Minibinder design against bacterial lactoylglutathione lyase

A phenylalanine on a loop of bacterial lactoylglutathione lyase sits where two helices of the starting minibinder meet the enzyme. All structures and binding outcomes here are computed, and none is measured experimentally.

Target sequence: MKPTHFDLTVNDLAQARAFFERVLGWRFERFQMPFEYYLITAGPGTEPGINGGMGSIKDAALSGGRPMTQVTVAVADLDQTVGRVQANGGRILEPRMPIPGIGWYATCAEPGGLAFGLLQEDASAGLSLP

Starting binder: SKITKKEAKKKLKDRRDYLKRKFPKVSQDFIDENMDFVEEAVLKLLESMGGNVEKRDFRYLLVPVNKYMVKLLDKQ

Folding the sequences together gives this model.
């Protein structure tokens, strides 16, 4: 199972954008929410690799006040994968939540505390909750 | 494959409906007002990128949207 997305959490959004634009040629598009967030286009769609997002350390409680990178892995069965996380000494940081019409998302940590995301695609997620 | 405005609106409507079911004690007008803001932000993003957003990347955009809205409504 390969990472399919990455999220950067940084101290200074303007400085980080300028740095990655100059060093890696990444493009950033502002998502105009009440929290500052950018979509990252890391290369052309024909090139292998993944795209990402970037937000501020002040909006990311899971960062513990430090810059971080979190990968997300697409999985076939989120509940089964979460069960394996827990059986192998990992923790659930944010429980399974529906992304309505898209799938199921959870945030986990390995035993040493490194956070990562899991997404199960499911077009029916969240569409029939009571 | 690229996400269309129509598909994006559909996914956001699914989100709006979900939030109303999950938070039945929160004013429907309050949920609608905040989701109208989110929809405008998403559509502006798609326009600024010329519609050049892969469906895969759009899926991951909805994760922070989901977290923001749940946190906002939990405090009501």
């Amino acid at each position: 199972m390969k990472p399919t997305h990455f999220d950067l959490t940084v101290n200074d959004l303007a400085q980080a954008r300028a740095f990655f634009e100059r060093v890696l040629g990444w493009r950033f598009e502002r998502f105009q929410m009440p929290f500052e967030y950018y979509l990252i286009t890391a290369g052309p769609g024909t090139e292998p690799g993944i795209n990402g997002g970037m937000g501020s350390i002040k909006d990311a409680a899971l960062s513990g006040g430090r810059p971080m990178t979190q990968v997300t892995v697409a999985v076939a069965d989120l509940d089964q994968t979460v069960g394996r996380v827990q059986a192998n000494g990992g923790r659930i940081l944010e429980p399974r939540m529906p992304i309505p019409g898209i799938g199921w998302y959870a945030t986990c940590a390995e035993p040493g505390g490194l956070a990562f995301g899991l997404l199960q695609e499911d077009a029916s997620a969240g569409l029939s909750l009571p | 494959s690229k996400i269309t405005k129509k598909e994006a609106k559909k996914k956001l409507k699914d989100r709006r409906d979900y939030l109303k079911r999950k938070f039945p004690k929160v004013s429907q007008d309050f949920i609608d007002e905040n989701m109208d803001f989110v929809e405008e932000a998403v559509l502006k993003l798609l326009e600024s990128m010329g519609g050049n957003v892969e469906k895969r990347d759009f899926r991951y955009l909805l994760v922070p949207v989901n977290k923001y809205m749940v946190k906002l409504l939990d405090k009501q």

That phenylalanine is target F31, covered by binder helices 2 and 3. Helix 1 follows the target loops around P100 and L127. Mutations are always in the binder. Each mutant is built on and compared with the working design, the best so far, which changes only where stated.

R21→M + M49→Y alters a helix 1 arginine that hydrogen-bonds to the backbone of target G126 and L127, and a helix 2 methionine touching target E29 and L39. Computed binding goes down sharply. The model cannot place this mutant reliably, so neither mutation can be singled out.

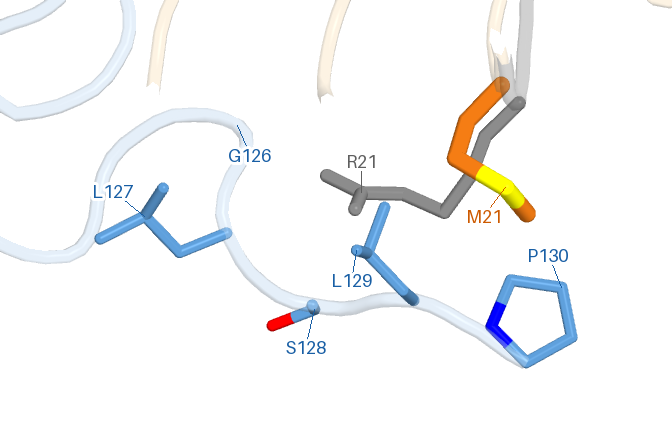
R21→M near target G126 to P130, with the old side chain gray, the new one orange and target residues blue. Only one of the repeated predictions is pictured each time, with dashes for its possible hydrogen bonds; some don't hold up in repeat predictions, and the text doesn't count them.

P64→K replaces a helix 3 proline resting against target F35 and Y37. The mutant comes out far ahead in the prediction and becomes the working design. Lysine keeps both aromatic contacts and adds a salt bridge to target D7. That charge pair probably helps, as may removing proline from a helix.

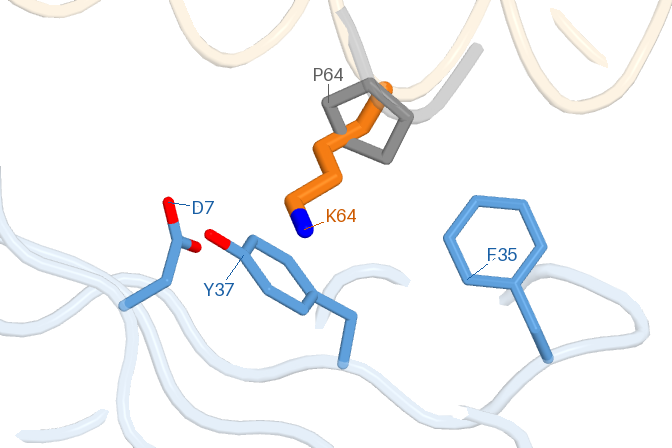
P64→K with target D7, F35 and Y37.

K64→G + Y68→V removes that lysine and shrinks a tyrosine lying against target M33, P34 and F35. The pair underperforms in silico. Valine keeps the tyrosine's partners, while glycine loses D7 and both rings, making it the likelier cause.

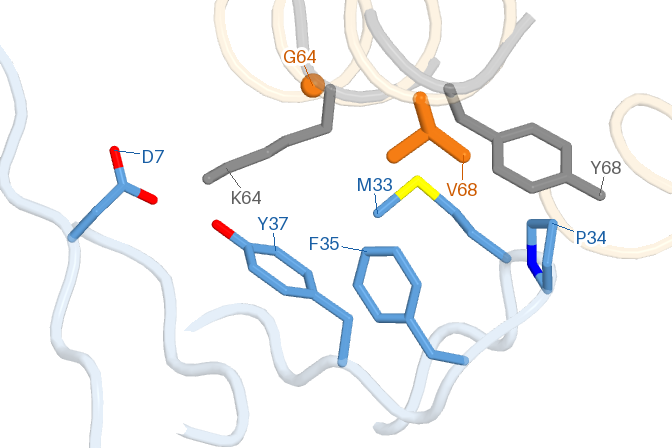
K64→G + Y68→V with target D7, M33, P34, F35 and Y37.

V65→F enlarges a helix 3 valine that touches target F31. The mutation is predicted to weaken binding. The new ring leaves F31 and only grazes target M33, suggesting that it does not fit the valine's space.

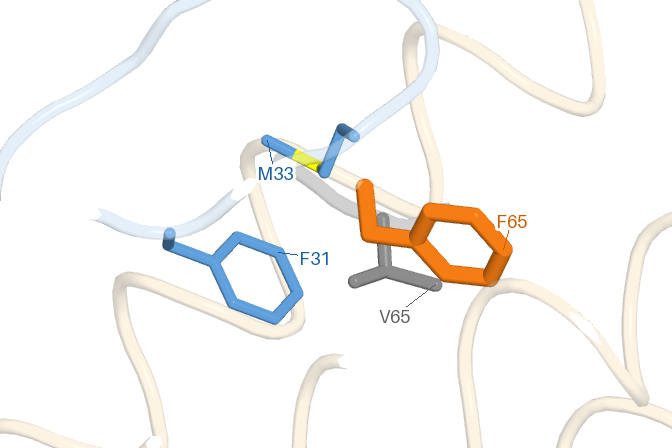
V65→F with target F31 and M33.

Y60→V trims a helix 3 tyrosine that hydrogen-bonds to target T4 and contacts H5, T72 and L119. It scores below the working design. Valine retains only H5 and T72, apparently too short to span these strands and lacking a hydroxyl for T4.

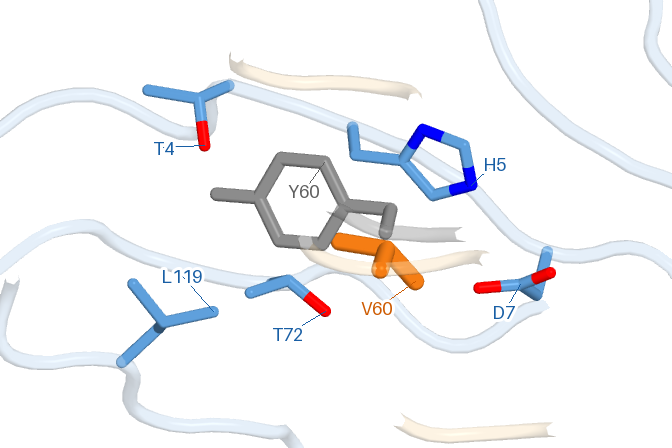
Y60→V with target T4, H5, T72 and L119.

S48→K replaces a helix 2 serine hydrogen-bonded to target E29. Computed binding is about level. Lysine lies against E29 without forming a salt bridge, so one modest contact seems to replace another.

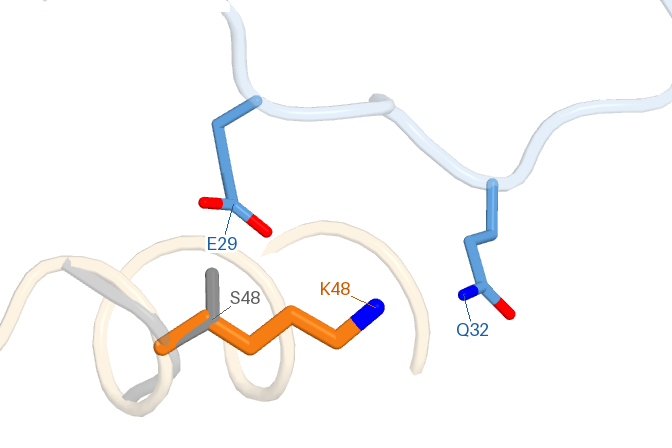
S48→K with target E29 and Q32.

Y60→G + V63→E strips the tyrosine from target T4, H5, T72 and L119 and puts a charge on a valine touching target I99 and Y105. This mutant falls far behind in the prediction. Glycine only brushes H5, glutamate loses I99, and binder R59 loses its salt bridge to target E121. Both the emptied space and a charge beside nonpolar surface could contribute.

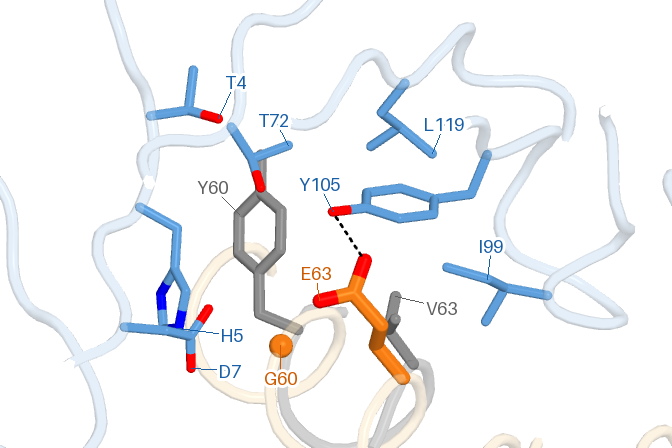
Y60→G + V63→E with target T4, H5, T72, I99, Y105 and L119.

D14→E + R21→W + D29→K + N66→H spans all three helices. D14 touches target P100 and L127, R21 meets target G126, S128 and L129, and D29 has no lasting contact. N66 touches target M97 and I99 and hydrogen-bonds to the P98 backbone. The set outperforms in silico and becomes the working design. E14 keeps L127, W21 lies against L129 and P130, and K29 stays unengaged. H66 keeps the backbone bond and I99 while trading M97 for P100. Rings against prolines may help, but no mutation is isolated.

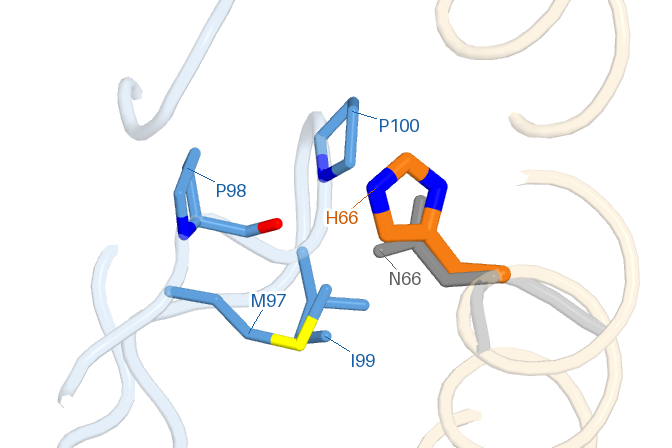
N66→H with target M97, P98, I99 and P100.

L62→I + H66→F changes a helix 3 leucine touching target I102 and the histidine bonded to target P98. Computed binding drops steeply. Isoleucine makes only glancing contact with I99 and I102. Phenylalanine touches M97, I99 and P100 but cannot form the hydrogen bond, and binder K64 loses its bridge to target D7. Either mutation could be responsible.

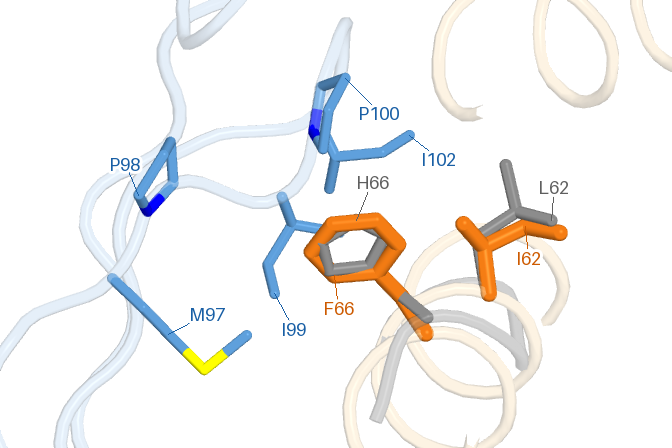
L62→I + H66→F with target M97 to P100 and I102.

H66→F alone replaces the histidine that meets target P98, I99 and P100. It scores far below the working design, so this mutation suffices for a large predicted loss. The P98 bond and the D7 bridge again disappear. Added contact with M97 apparently cannot repay these polar links.

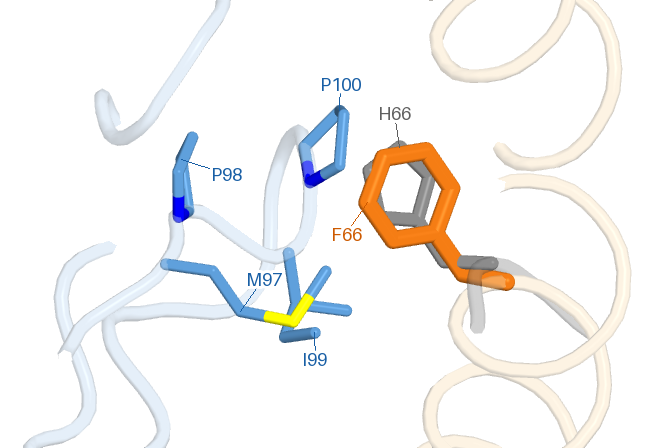
H66→F with target M97, P98, I99 and P100.

E14→Y + N52→D + L62→M + H66→F combines that swap with changes to the glutamate on target L127, an unengaged loop asparagine and the leucine on target I102. The mutant underperforms in silico, though less severely than H66→F alone. Y14 adds target P100 and G101, D52 forms a salt bridge with target R27, and M62 keeps I102. These may partly offset the missing P98 and D7 links.

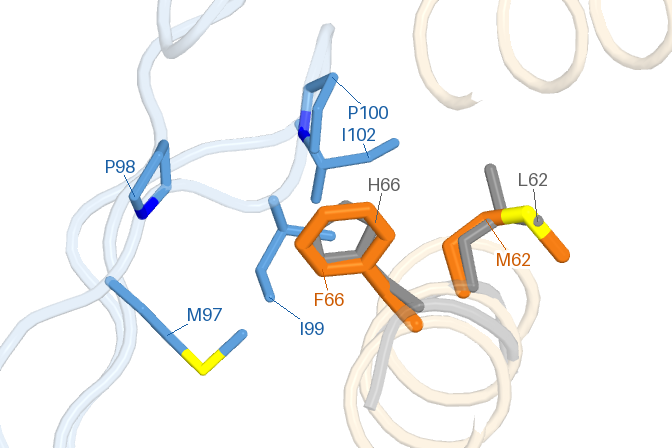
L62→M + H66→F with target M97 to P100 and I102.

Y18→L + L45→I + D57→Q + R59→N changes a tyrosine on target P98, P100 and G126, a leucine on target E29, F31 and L39, an aspartate hydrogen-bonded to target N51, and the arginine paired with target E121. Together they are predicted to weaken binding greatly. L18 loses P98 and G126, I45 loses E29, Q57 bonds to the target I40 backbone instead, and N59 loses E121, which binder R56 takes up. The losses may accumulate, but their shares are unknown.

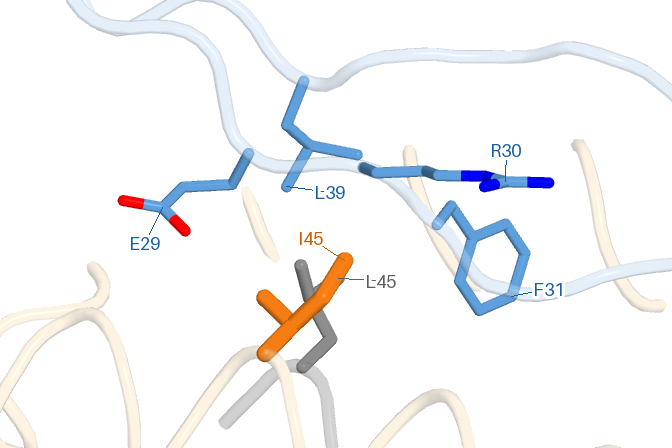
L45→I with target E29, R30, F31 and L39.

Y60→L + H66→N replaces the tyrosine bonded to target T4 and the histidine bonded to target P98. The pair comes out far behind in the prediction. Leucine, like valine, reaches only H5 and T72, again suggesting a need for tyrosine's length and hydroxyl. Asparagine keeps the P98 bond but loses P100.

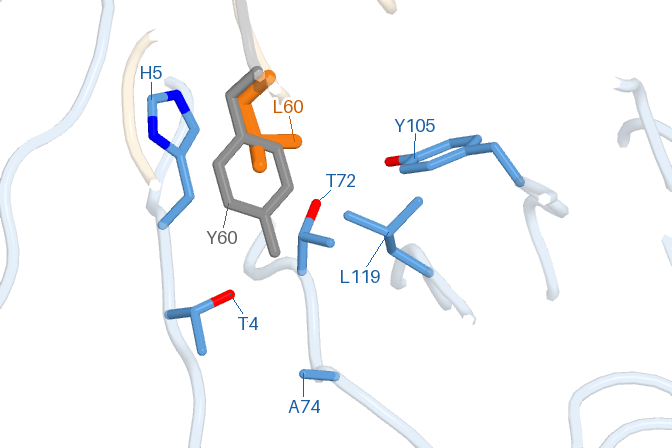
Y60→L with target T4, H5, T72 and L119.

E14→L + R15→K + K64→R + H66→K alters the glutamate on target L127, an arginine hydrogen-bonded to the target P100 backbone, the lysine paired with target D7 and the histidine at target P98. Computed binding goes down a long way. L14 gains P100, R64 keeps the D7 bridge and K66 keeps the P98 bond, so those two links do not guarantee a good prediction. K15 loses its hydrogen bond and K66 loses P100, but the contacts do not settle the cause.

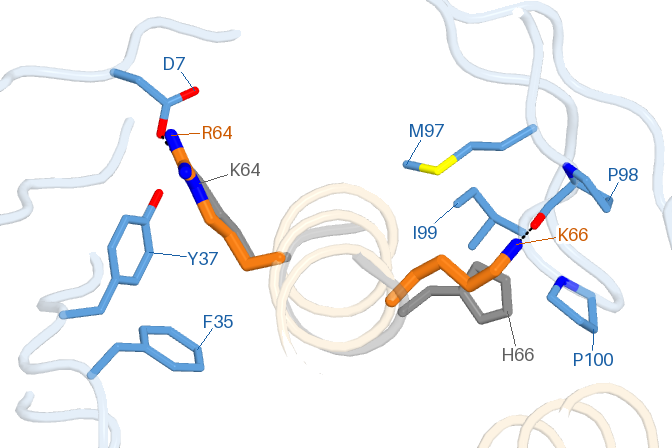
K64→R + H66→K with target D7, F35, Y37 and M97 to P100.

E14→K + N34→K + R56→L + H66→S changes the glutamate on target L127, an unengaged helix 2 asparagine, an arginine touching target T4 and the histidine at target P98. The mutant underperforms badly in silico. K14 keeps L127, K34 and L56 make no lasting contact, and binder K11 loses its bond to target G101. Serine loses the P98 bond and seems too small for this loop, though it is only one suspect.

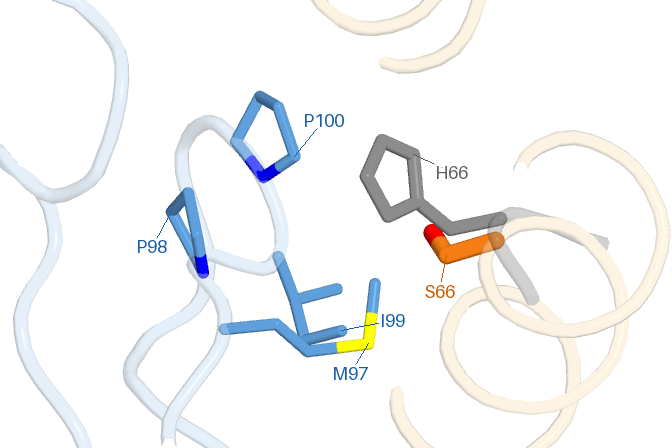
H66→S with target M97, P98, I99 and P100.

N52→D alone adds a charge to a loop position with no stable target contact. Predicted binding is essentially unchanged. The earlier bridge to target R27 does not recur, so it probably depends on the accompanying mutations.

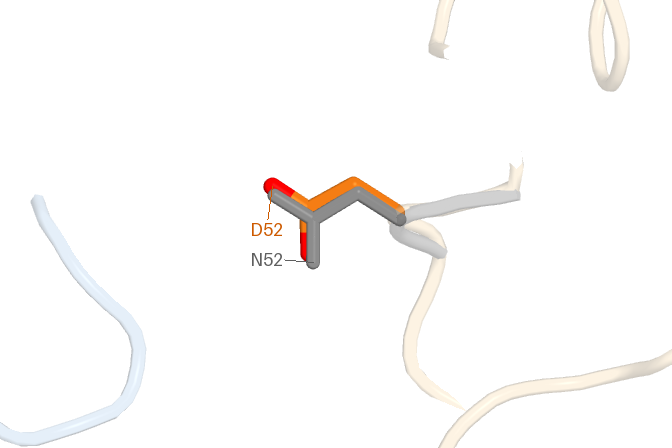
N52→D, with no target residue close enough to draw.

R15→M + L62→M replaces the arginine bonded to the target P100 backbone and the leucine touching target I102. The pair is predicted to strengthen binding and becomes the working design. M15 trades the hydrogen bond for nonpolar contact with P100, and M62 keeps I102. Flexible, hydrophobic methionine may suit this loop, though neither mutation is tested alone.

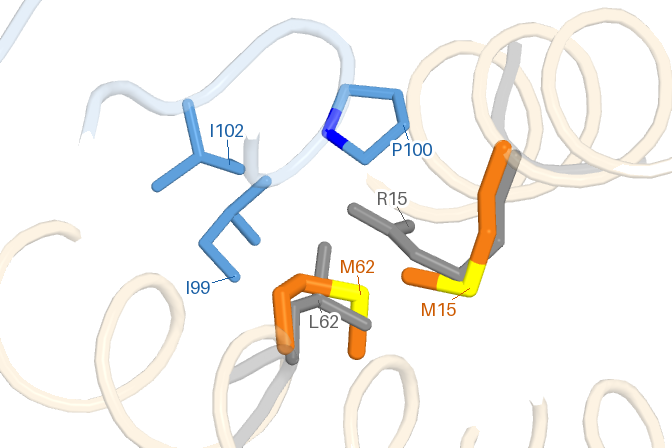
R15→M + L62→M with target I99, P100 and I102.

This is the best design overall, far ahead of the start in the prediction. It carries D14→E + R15→M + R21→W + D29→K + L62→M + P64→K + N66→H.

Final binder: SKITKKEAKKKLKEMRDYLKWKFPKVSQKFIDENMDFVEEAVLKLLESMGGNVEKRDFRYLMVKVHKYMVKLLDKQ

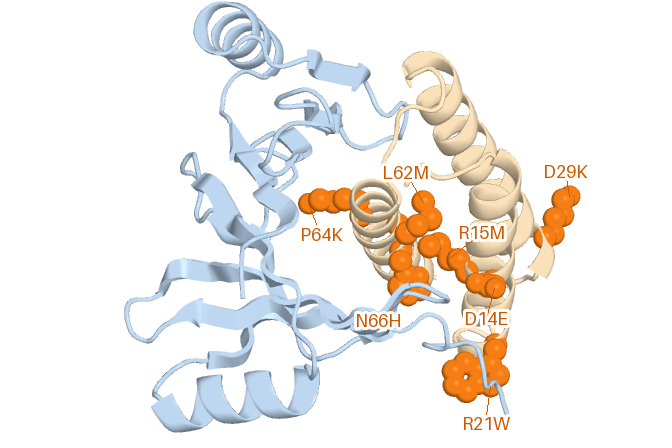
The final complex, with the target pale blue, the binder pale orange and side chains that differ from the start as orange spheres.

The predictions favor a binder whose helix 3 pairs nonpolar contact with well-placed polar groups. The clearest preferences are lysine at 64 to reach target D7, tyrosine at 60 to span target T4, H5, T72 and L119, compact valine at 65 against target F31, and histidine at 66 to bond to the target P98 backbone while covering I99 and P100.

Evidence from combined mutations also favors methionines at 15 and 62 against target P100 and I102, tryptophan at 21 against target L129 and P130, and keeping binder Y18, L45, D57, R59 and V63. Binder positions 48 and 52 tolerate the charges tried. The changes to avoid, by prediction, are a smaller side chain at 60, phenylalanine at 65 or 66, and proline or probably glycine at 64.